# Substitutions in a nanobody against a RimJ/RimL acetyltransferase

The target is a protein N-acetyltransferase of the RimJ/RimL family from Arthrobacter.

Target sequence: MLLKAATPEDLGAYLHGGAESLAAVLGVSIPAGWPEYPWLIDFTLKALLKQPGQAEWRMYYFLDPELGVLLGSGGYKGPPKNGTVEIGYEIAPGFRGQGYATAAVRQLVDRAFNTVEVAAVEARTLPHTNASGAVLTKAGFACQGIVPDEQTGQAWLWRKTRPEHDP

Starting nanobody, numbered sequentially along the chain: QVQLQESGGGLVQPGGSLRLSCAASGFTLSSAPMSWVRQAPGEGREWVSSITPDGDRTFYAKSVKGRFTIARDNVKNTLYLLMDSLKSDDTAVYYCAKTGELFNPELASWGQGTQVTVSS

Folding the sequences together gives this model.
Amino acid sequence: MLLKAATPEDLGAYLHGGAESLAAVLGVSIPAGWPEYPWLIDFTLKALLKQPGQAEWRMYYFLDPELGVLLGSGGYKGPPKNGTVEIGYEIAPGFRGQGYATAAVRQLVDRAFNTVEVAAVEARTLPHTNASGAVLTKAGFACQGIVPDEQTGQAWLWRKTRPEHDP
Amino acid sequence: QVQLQESGGGLVQPGGSLRLSCAASGFTLSSAPMSWVRQAPGEGREWVSSITPDGDRTFYAKSVKGRFTIARDNVKNTLYLLMDSLKSDDTAVYYCAKTGELFNPELASWGQGTQVTVSS
């Protein structure tokens, strides 16, 4: 799985020409049902136009170069704040249940911890047992409990801290 | 407190039209991405349409593009879904959703839904 940072060019290609234009720019096919949240593509483009230096802390495409397909997308909710970044992801419907979500989360965590300022990676899920929590557990996150959430009222907060000793 | 109340559903014939409304309170519609989502009997929820916070872009599922129009009235704080050329496959409960800026598709505020039934 290859994580490719989104650029204004590829985000703009999707917004103006849809999946076909994005496929041409990325050199991969775009599966049905992706993106589930297309407004995030618009938000990301606007964020990068305002703050071009934040590209490494925004959206990534999850690619399979051997199959020549996009598997999903995810990334960070902006640069580190007090040593913490928040992540999220989506996997295209046809690729779910195959370990791609766990692989993407692990790579996002590893990328974040390659930056010395990052002490922790966080994520949010609905406050009940679900597939998202199972993915985060497999990737080594610990549930911190219920926190207020502007979107849902409440969410579970998940955290993974930087290892003090990396074998 | 975020509250969303859908209305305007009903029974229509194939080829007919409906306008769904979603009255929002506890937040300003232009402060968040807003979506319409539907659920047919025995099926999962299906994303239908979205509008960006500043209103400059709209998005549609392939199944409804060209037939449905998402709109909003910021003075009334009300979201709309204008549905034309309705088909039996459009039969579902339609939900208004306040959605976030993050890659967590399950994190949304939902209304109670309004039933749309398309039958002859």

All structures here are computed models, and every binding outcome is a prediction drawn from them, not a measurement.

## 1. L102→F

The first variant makes L102→F in the binder's CDR3, where leucine rests against target strand residues K77 and E86. The substitution is predicted to improve binding, and this variant becomes the template, the design on which further substitutions are made.

Phenylalanine keeps both contacts and also reaches the target's G75, Y76, I87 and G88. Glycines leave a strand's backbone exposed, and a flat ring probably covers that surface better than a branched leucine.

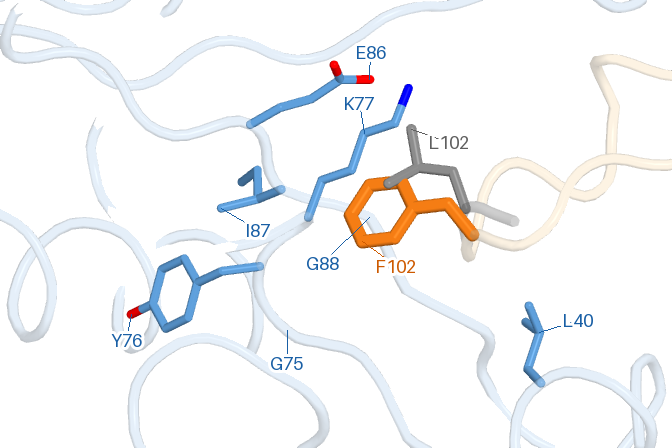
L102→F beside target G75, Y76, K77, E86, I87 and G88, with the old side chain gray, the new one orange and target residues blue. The close-ups each come from a single predicted structure, whose polar contacts are dashed; the description keeps to bonds found in a majority of the models.

## 2. F103→Y and S109→E

This variant pairs F103→Y with S109→E in CDR3. Binder F103 lies among target L40, M59, S73, G74, G88, Y89 and E90, while S109 hydrogen-bonds to the backbone of target Q151. Predicted binding is essentially unchanged, and the template stays.

Tyrosine keeps much of the packing, trades target M59 for Y37 and hydrogen-bonds to S73. Binder E109 loses the backbone bond and only grazes the target loop. The substitutions may each be neutral, or they may cancel.

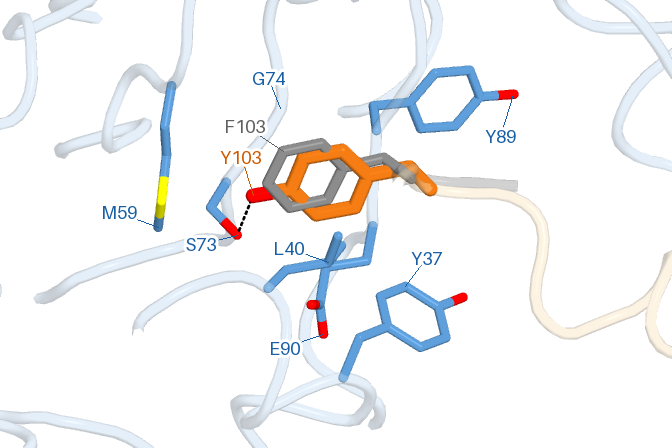
F103→Y among target Y37, L40, M59, S73, G74, Y89 and E90.

## 3. F102→L and E106→D

Here F102→L replaces the ring lying across the target strands, and E106→D shortens a CDR3 side chain touching target L126. The pair is predicted to destabilize the complex greatly and is dropped.

Binder D106 still touches L126 and adds a hydrogen bond to target S132. Leucine, however, reaches only target K77 and E86, and binder F103 loses target S73. Variant 1 suggests that removing the ring explains at least part of the loss.

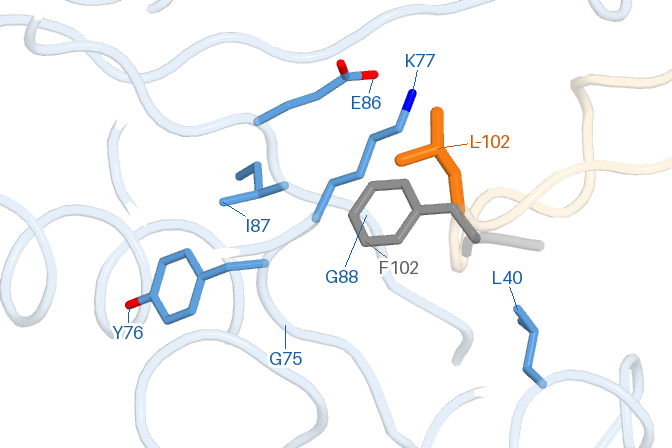
F102→L beside target G75, Y76, K77, E86, I87 and G88.

## 4. D54→E and E101→Q

D54→E lengthens a CDR2 side chain that forms a salt bridge with target K46, and E101→Q neutralizes a CDR3 residue resting on target F43. Together they are predicted to stabilize the complex, and both enter the template.

Binder E54 keeps the salt bridge and now also packs against K46, although it sits near the like-charged target D42. Q101 still touches F43. Longer reach may help at 54, and a neutral amide may suit an aromatic neighbor at 101, but neither substitution can be credited alone.

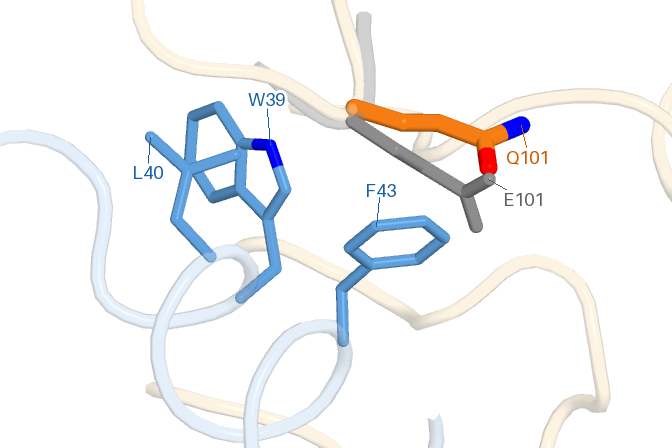
E101→Q near target W39, L40 and F43.

## 5. F103→V

The substitution F103→V shrinks a binder residue that, in this comparison, touches target M59, G74 and G88 and shares a backbone hydrogen bond with Y89. It is predicted to impair binding severely, so the template keeps F103.

Valine only brushes target G88. It is probably too short to fill the pocket that the ring occupies.

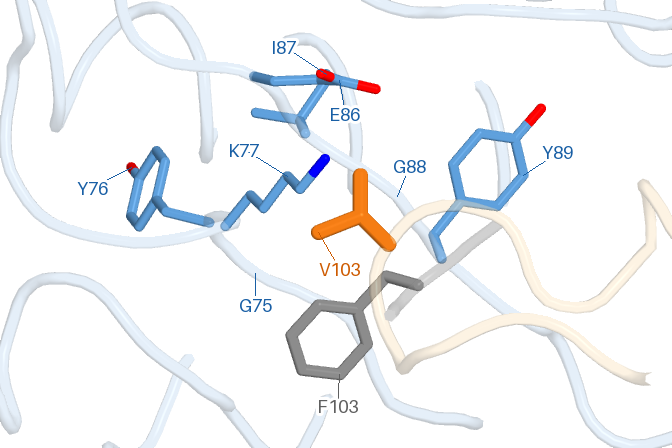
F103→V with target G75, Y76, K77, E86, I87, G88 and Y89.

## 6. E54→M

With E54→M, an uncharged side chain replaces the binder glutamate paired with target K46 and close to D42. The variant is predicted to destabilize the complex and is set aside.

Methionine finds no lasting contact with the target. The pairing with K46 seems to be worth more than any relief from repulsion by D42.

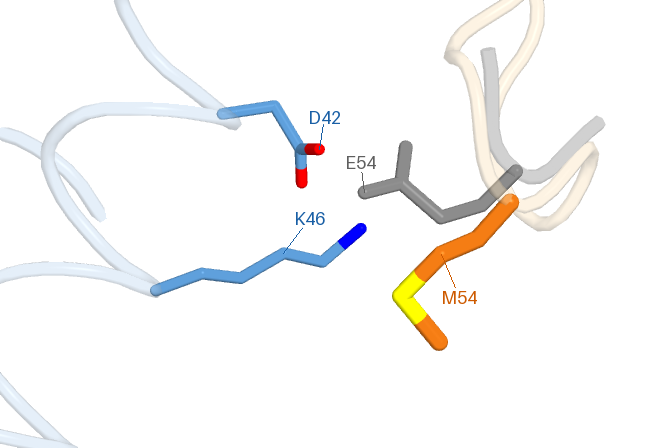
E54→M with target D42 and K46.

## 7. K98→I and F102→W

This variant combines K98→I and F102→W in CDR3. Binder K98 hydrogen-bonds to target Q151 and the backbone of E150, and F102 rests on target K77 in this comparison. The combination is predicted to impair binding greatly, and the template stands.

Isoleucine touches Q151 but makes neither hydrogen bond, while tryptophan stays on K77. Elsewhere, binder N104 loses its hydrogen bond to target E86, and binder E106 gains contact with target N130. Lost polar bonds, an oversized ring or both could be responsible.

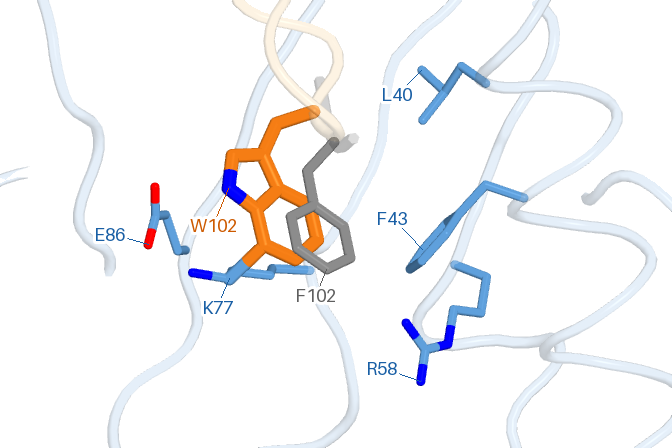
F102→W among target L40, F43, R58, K77 and E86.

## 8. T99→H

T99→H changes a CDR3 residue that lies against W39 on a target helix. The substitution is predicted to improve binding and joins the template.

Histidine also lies against W39. Meanwhile, binder K98 and N104 lose their hydrogen bonds to target E150 and E86, respectively, and binder L107 leaves target T125. These contacts do not explain the gain, although a longer side chain might cover the tryptophan better.

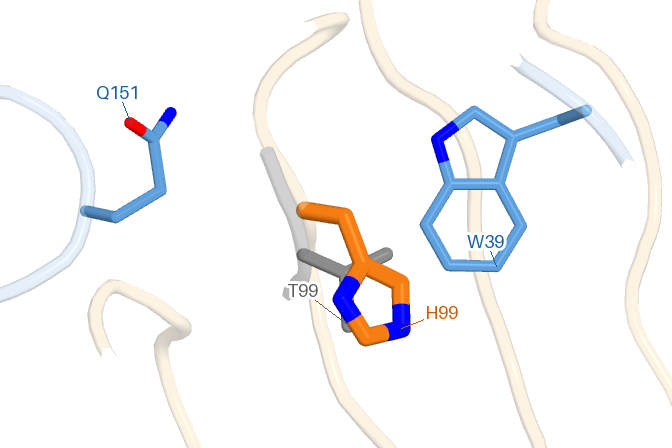
T99→H with target W39 and Q151.

## 9. E54→R

The substitution E54→R reverses the charge of the binder's salt-bridge partner for target K46. It is predicted to impair binding, so E54 remains.

Arginine makes no consistent target contact, and K46 may repel it. Since methionine also does worse here, the simplest inference is that this position benefits from a negative charge.

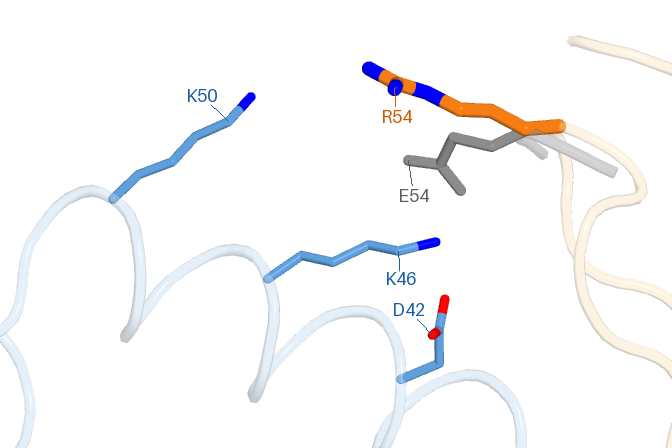
E54→R with target D42, K46 and K50.

## 10. F103→T

F103→T puts a small polar residue in place of the binder ring seated among target L40, M59, S73, G74, G88 and Y89. This is predicted to destabilize the complex, and the template is retained.

Threonine makes only glancing contact with target K77, and the neighboring binder F102 loses target G75, E86 and I87. The ring at 103 thus appears both to fill its own pocket and to help position its neighbor.

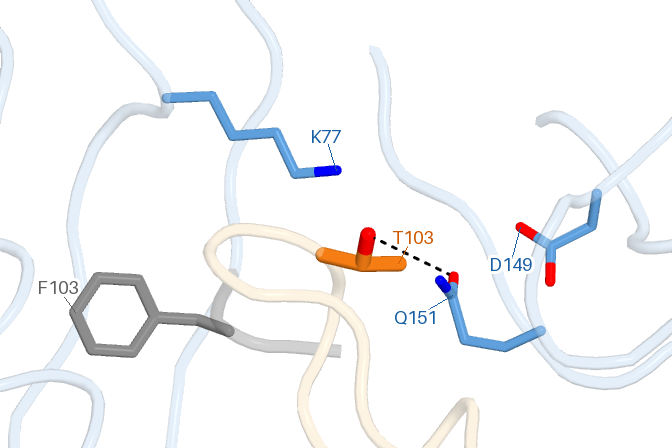
F103→T with target K77, D149 and Q151, the old binder superimposed on the new pose.

## 11. H99→Q

H99→Q exchanges the binder histidine on target W39 for an amide. The predicted stability of the complex is about the same, and the template keeps H99.

Glutamine maintains the contact with W39, so an aromatic ring seems unnecessary here. Both residues extend farther than threonine, which may be what matters.

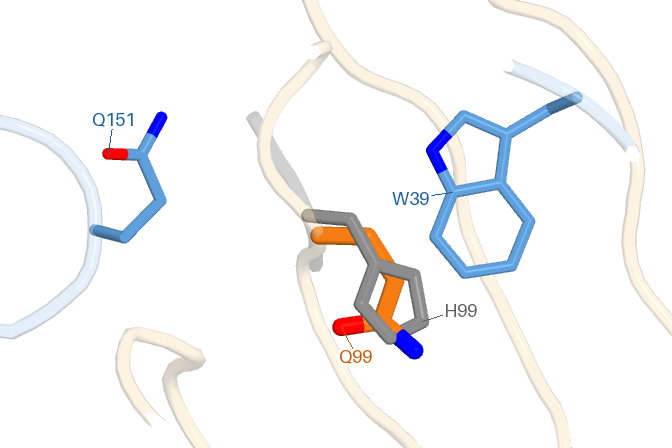
H99→Q with target W39 and Q151.

## 12. S50→A

In CDR2, S50→A removes the hydroxyl from another residue touching target W39. The substitution is predicted to leave binding much as it is and is not carried forward.

Alanine still meets W39, and binder L107 picks up target A155. The hydroxyl probably contributes little.

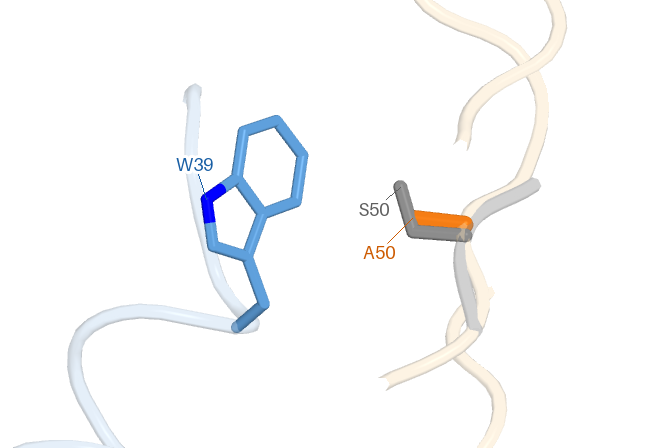
S50→A beside target W39.

## 13. P33→L and F102→L

This variant makes P33→L in CDR1, where proline touches target W39, and F102→L, where the ring spans the target strands around K77 and E86. The pair is predicted to destabilize the complex sharply, leaving the template as it is.

Binder L33 keeps the W39 contact, but L102 leaves the strands for target F43. Binder F103 shifts from target S73 and G74 toward Y76 and K77, and binder T52 loses target D42. CDR3 appears to settle differently, though the share due to each substitution is unknown.

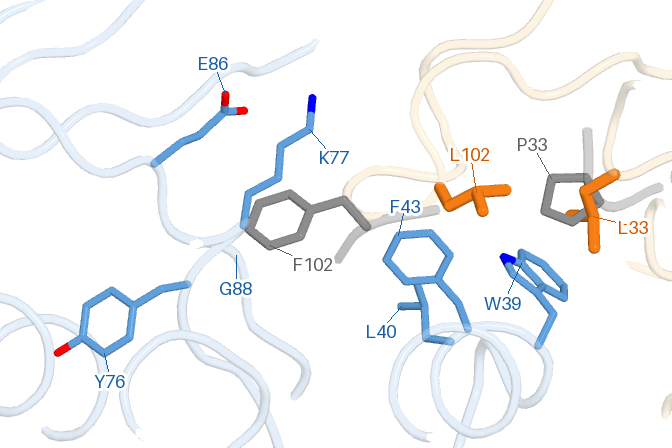
F102→L and P33→L with target W39, L40, F43, Y76, K77, E86 and G88.

## 14. F102→L and E106→D

F102→L and E106→D are now made in a template that carries E54, H99 and Q101. Binder F102 covers the target strands, and E106 touches target L126. As in variant 3, the pair is predicted to impair binding greatly and is discarded.

Aspartate stays on L126, and the backbone of binder G100 gains a hydrogen bond to target Q151, but leucine holds only target K77. The added bond apparently cannot make up for the lost packing.

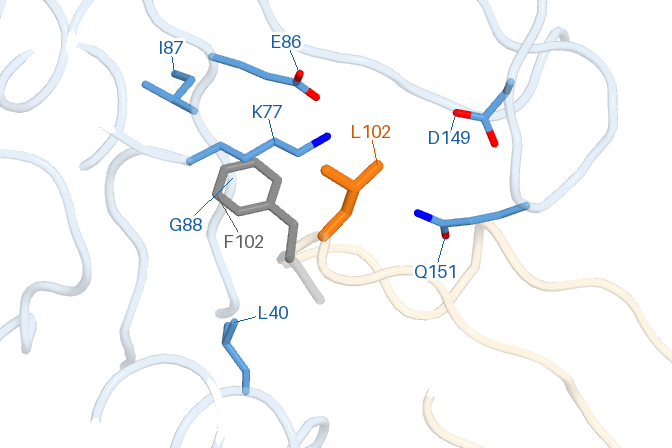
F102→L near target L40, K77, E86, I87 and G88.

## 15. T52→Y and S109→Q

T52→Y enlarges a CDR2 residue touching target D42, and S109→Q lengthens the binder serine bonded to the backbone of target Q151. Together they are predicted to destabilize the complex severely, and neither is kept.

The binder can no longer be placed reliably on the target, so contacts offer no explanation. Crowding by tyrosine and loss of the serine's hydrogen bond are both possible causes.

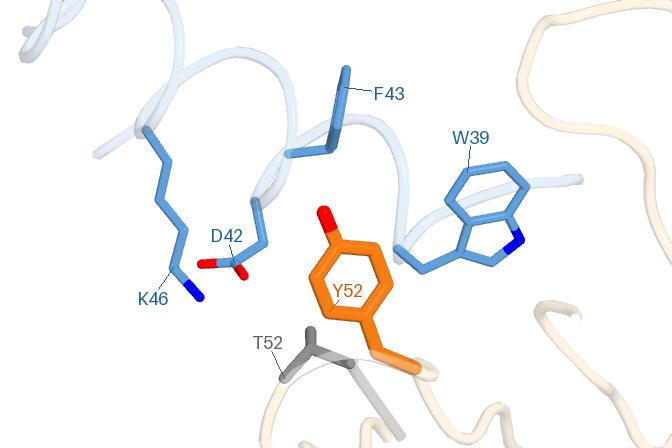
T52→Y with target W39, D42, F43 and K46.

## What the target wants from a binder

The best design is variant 8, which carries D54→E, T99→H, E101→Q and L102→F. Its interface is modeled with confidence, and these substitutions together are predicted to improve binding greatly over the starting nanobody.

Final sequence: QVQLQESGGGLVQPGGSLRLSCAASGFTLSSAPMSWVRQAPGEGREWVSSITPEGDRTFYAKSVKGRFTIARDNVKNTLYLLMDSLKSDDTAVYYCAKHGQFFNPELASWGQGTQVTVSS

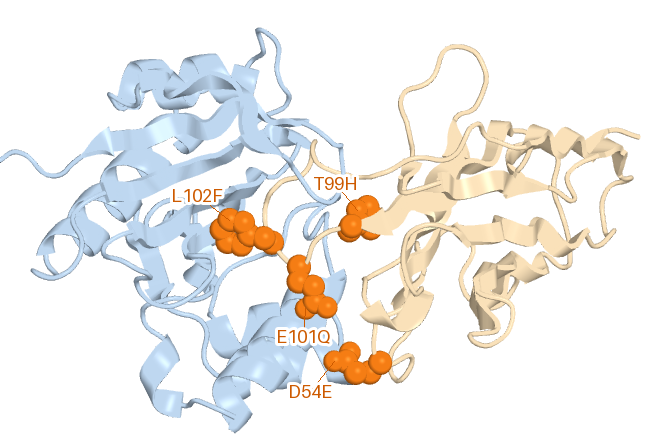
The whole final complex, with the target pale blue, the binder pale orange and side chains that differ from the start as orange spheres.

Above all, the predictions favor adjacent aromatic rings in CDR3. Binder F102 covers the glycine-rich target strands, and F103 fills the pocket by target L40, M59 and Y89. Tyrosine may be tolerated at 103, although it appears only alongside another substitution.

Along the target helix, the predictions favor an acidic residue at binder position 54 to pair with target K46. Against target W39, histidine or glutamine suits binder position 99, and serine or alanine serves at 50.

They argue against leucine at binder position 102, small side chains at 103, and methionine or arginine at 54. Binder K98, T52 and S109 are prudent to keep, and tryptophan at 102 deserves caution, though that evidence comes only from paired substitutions.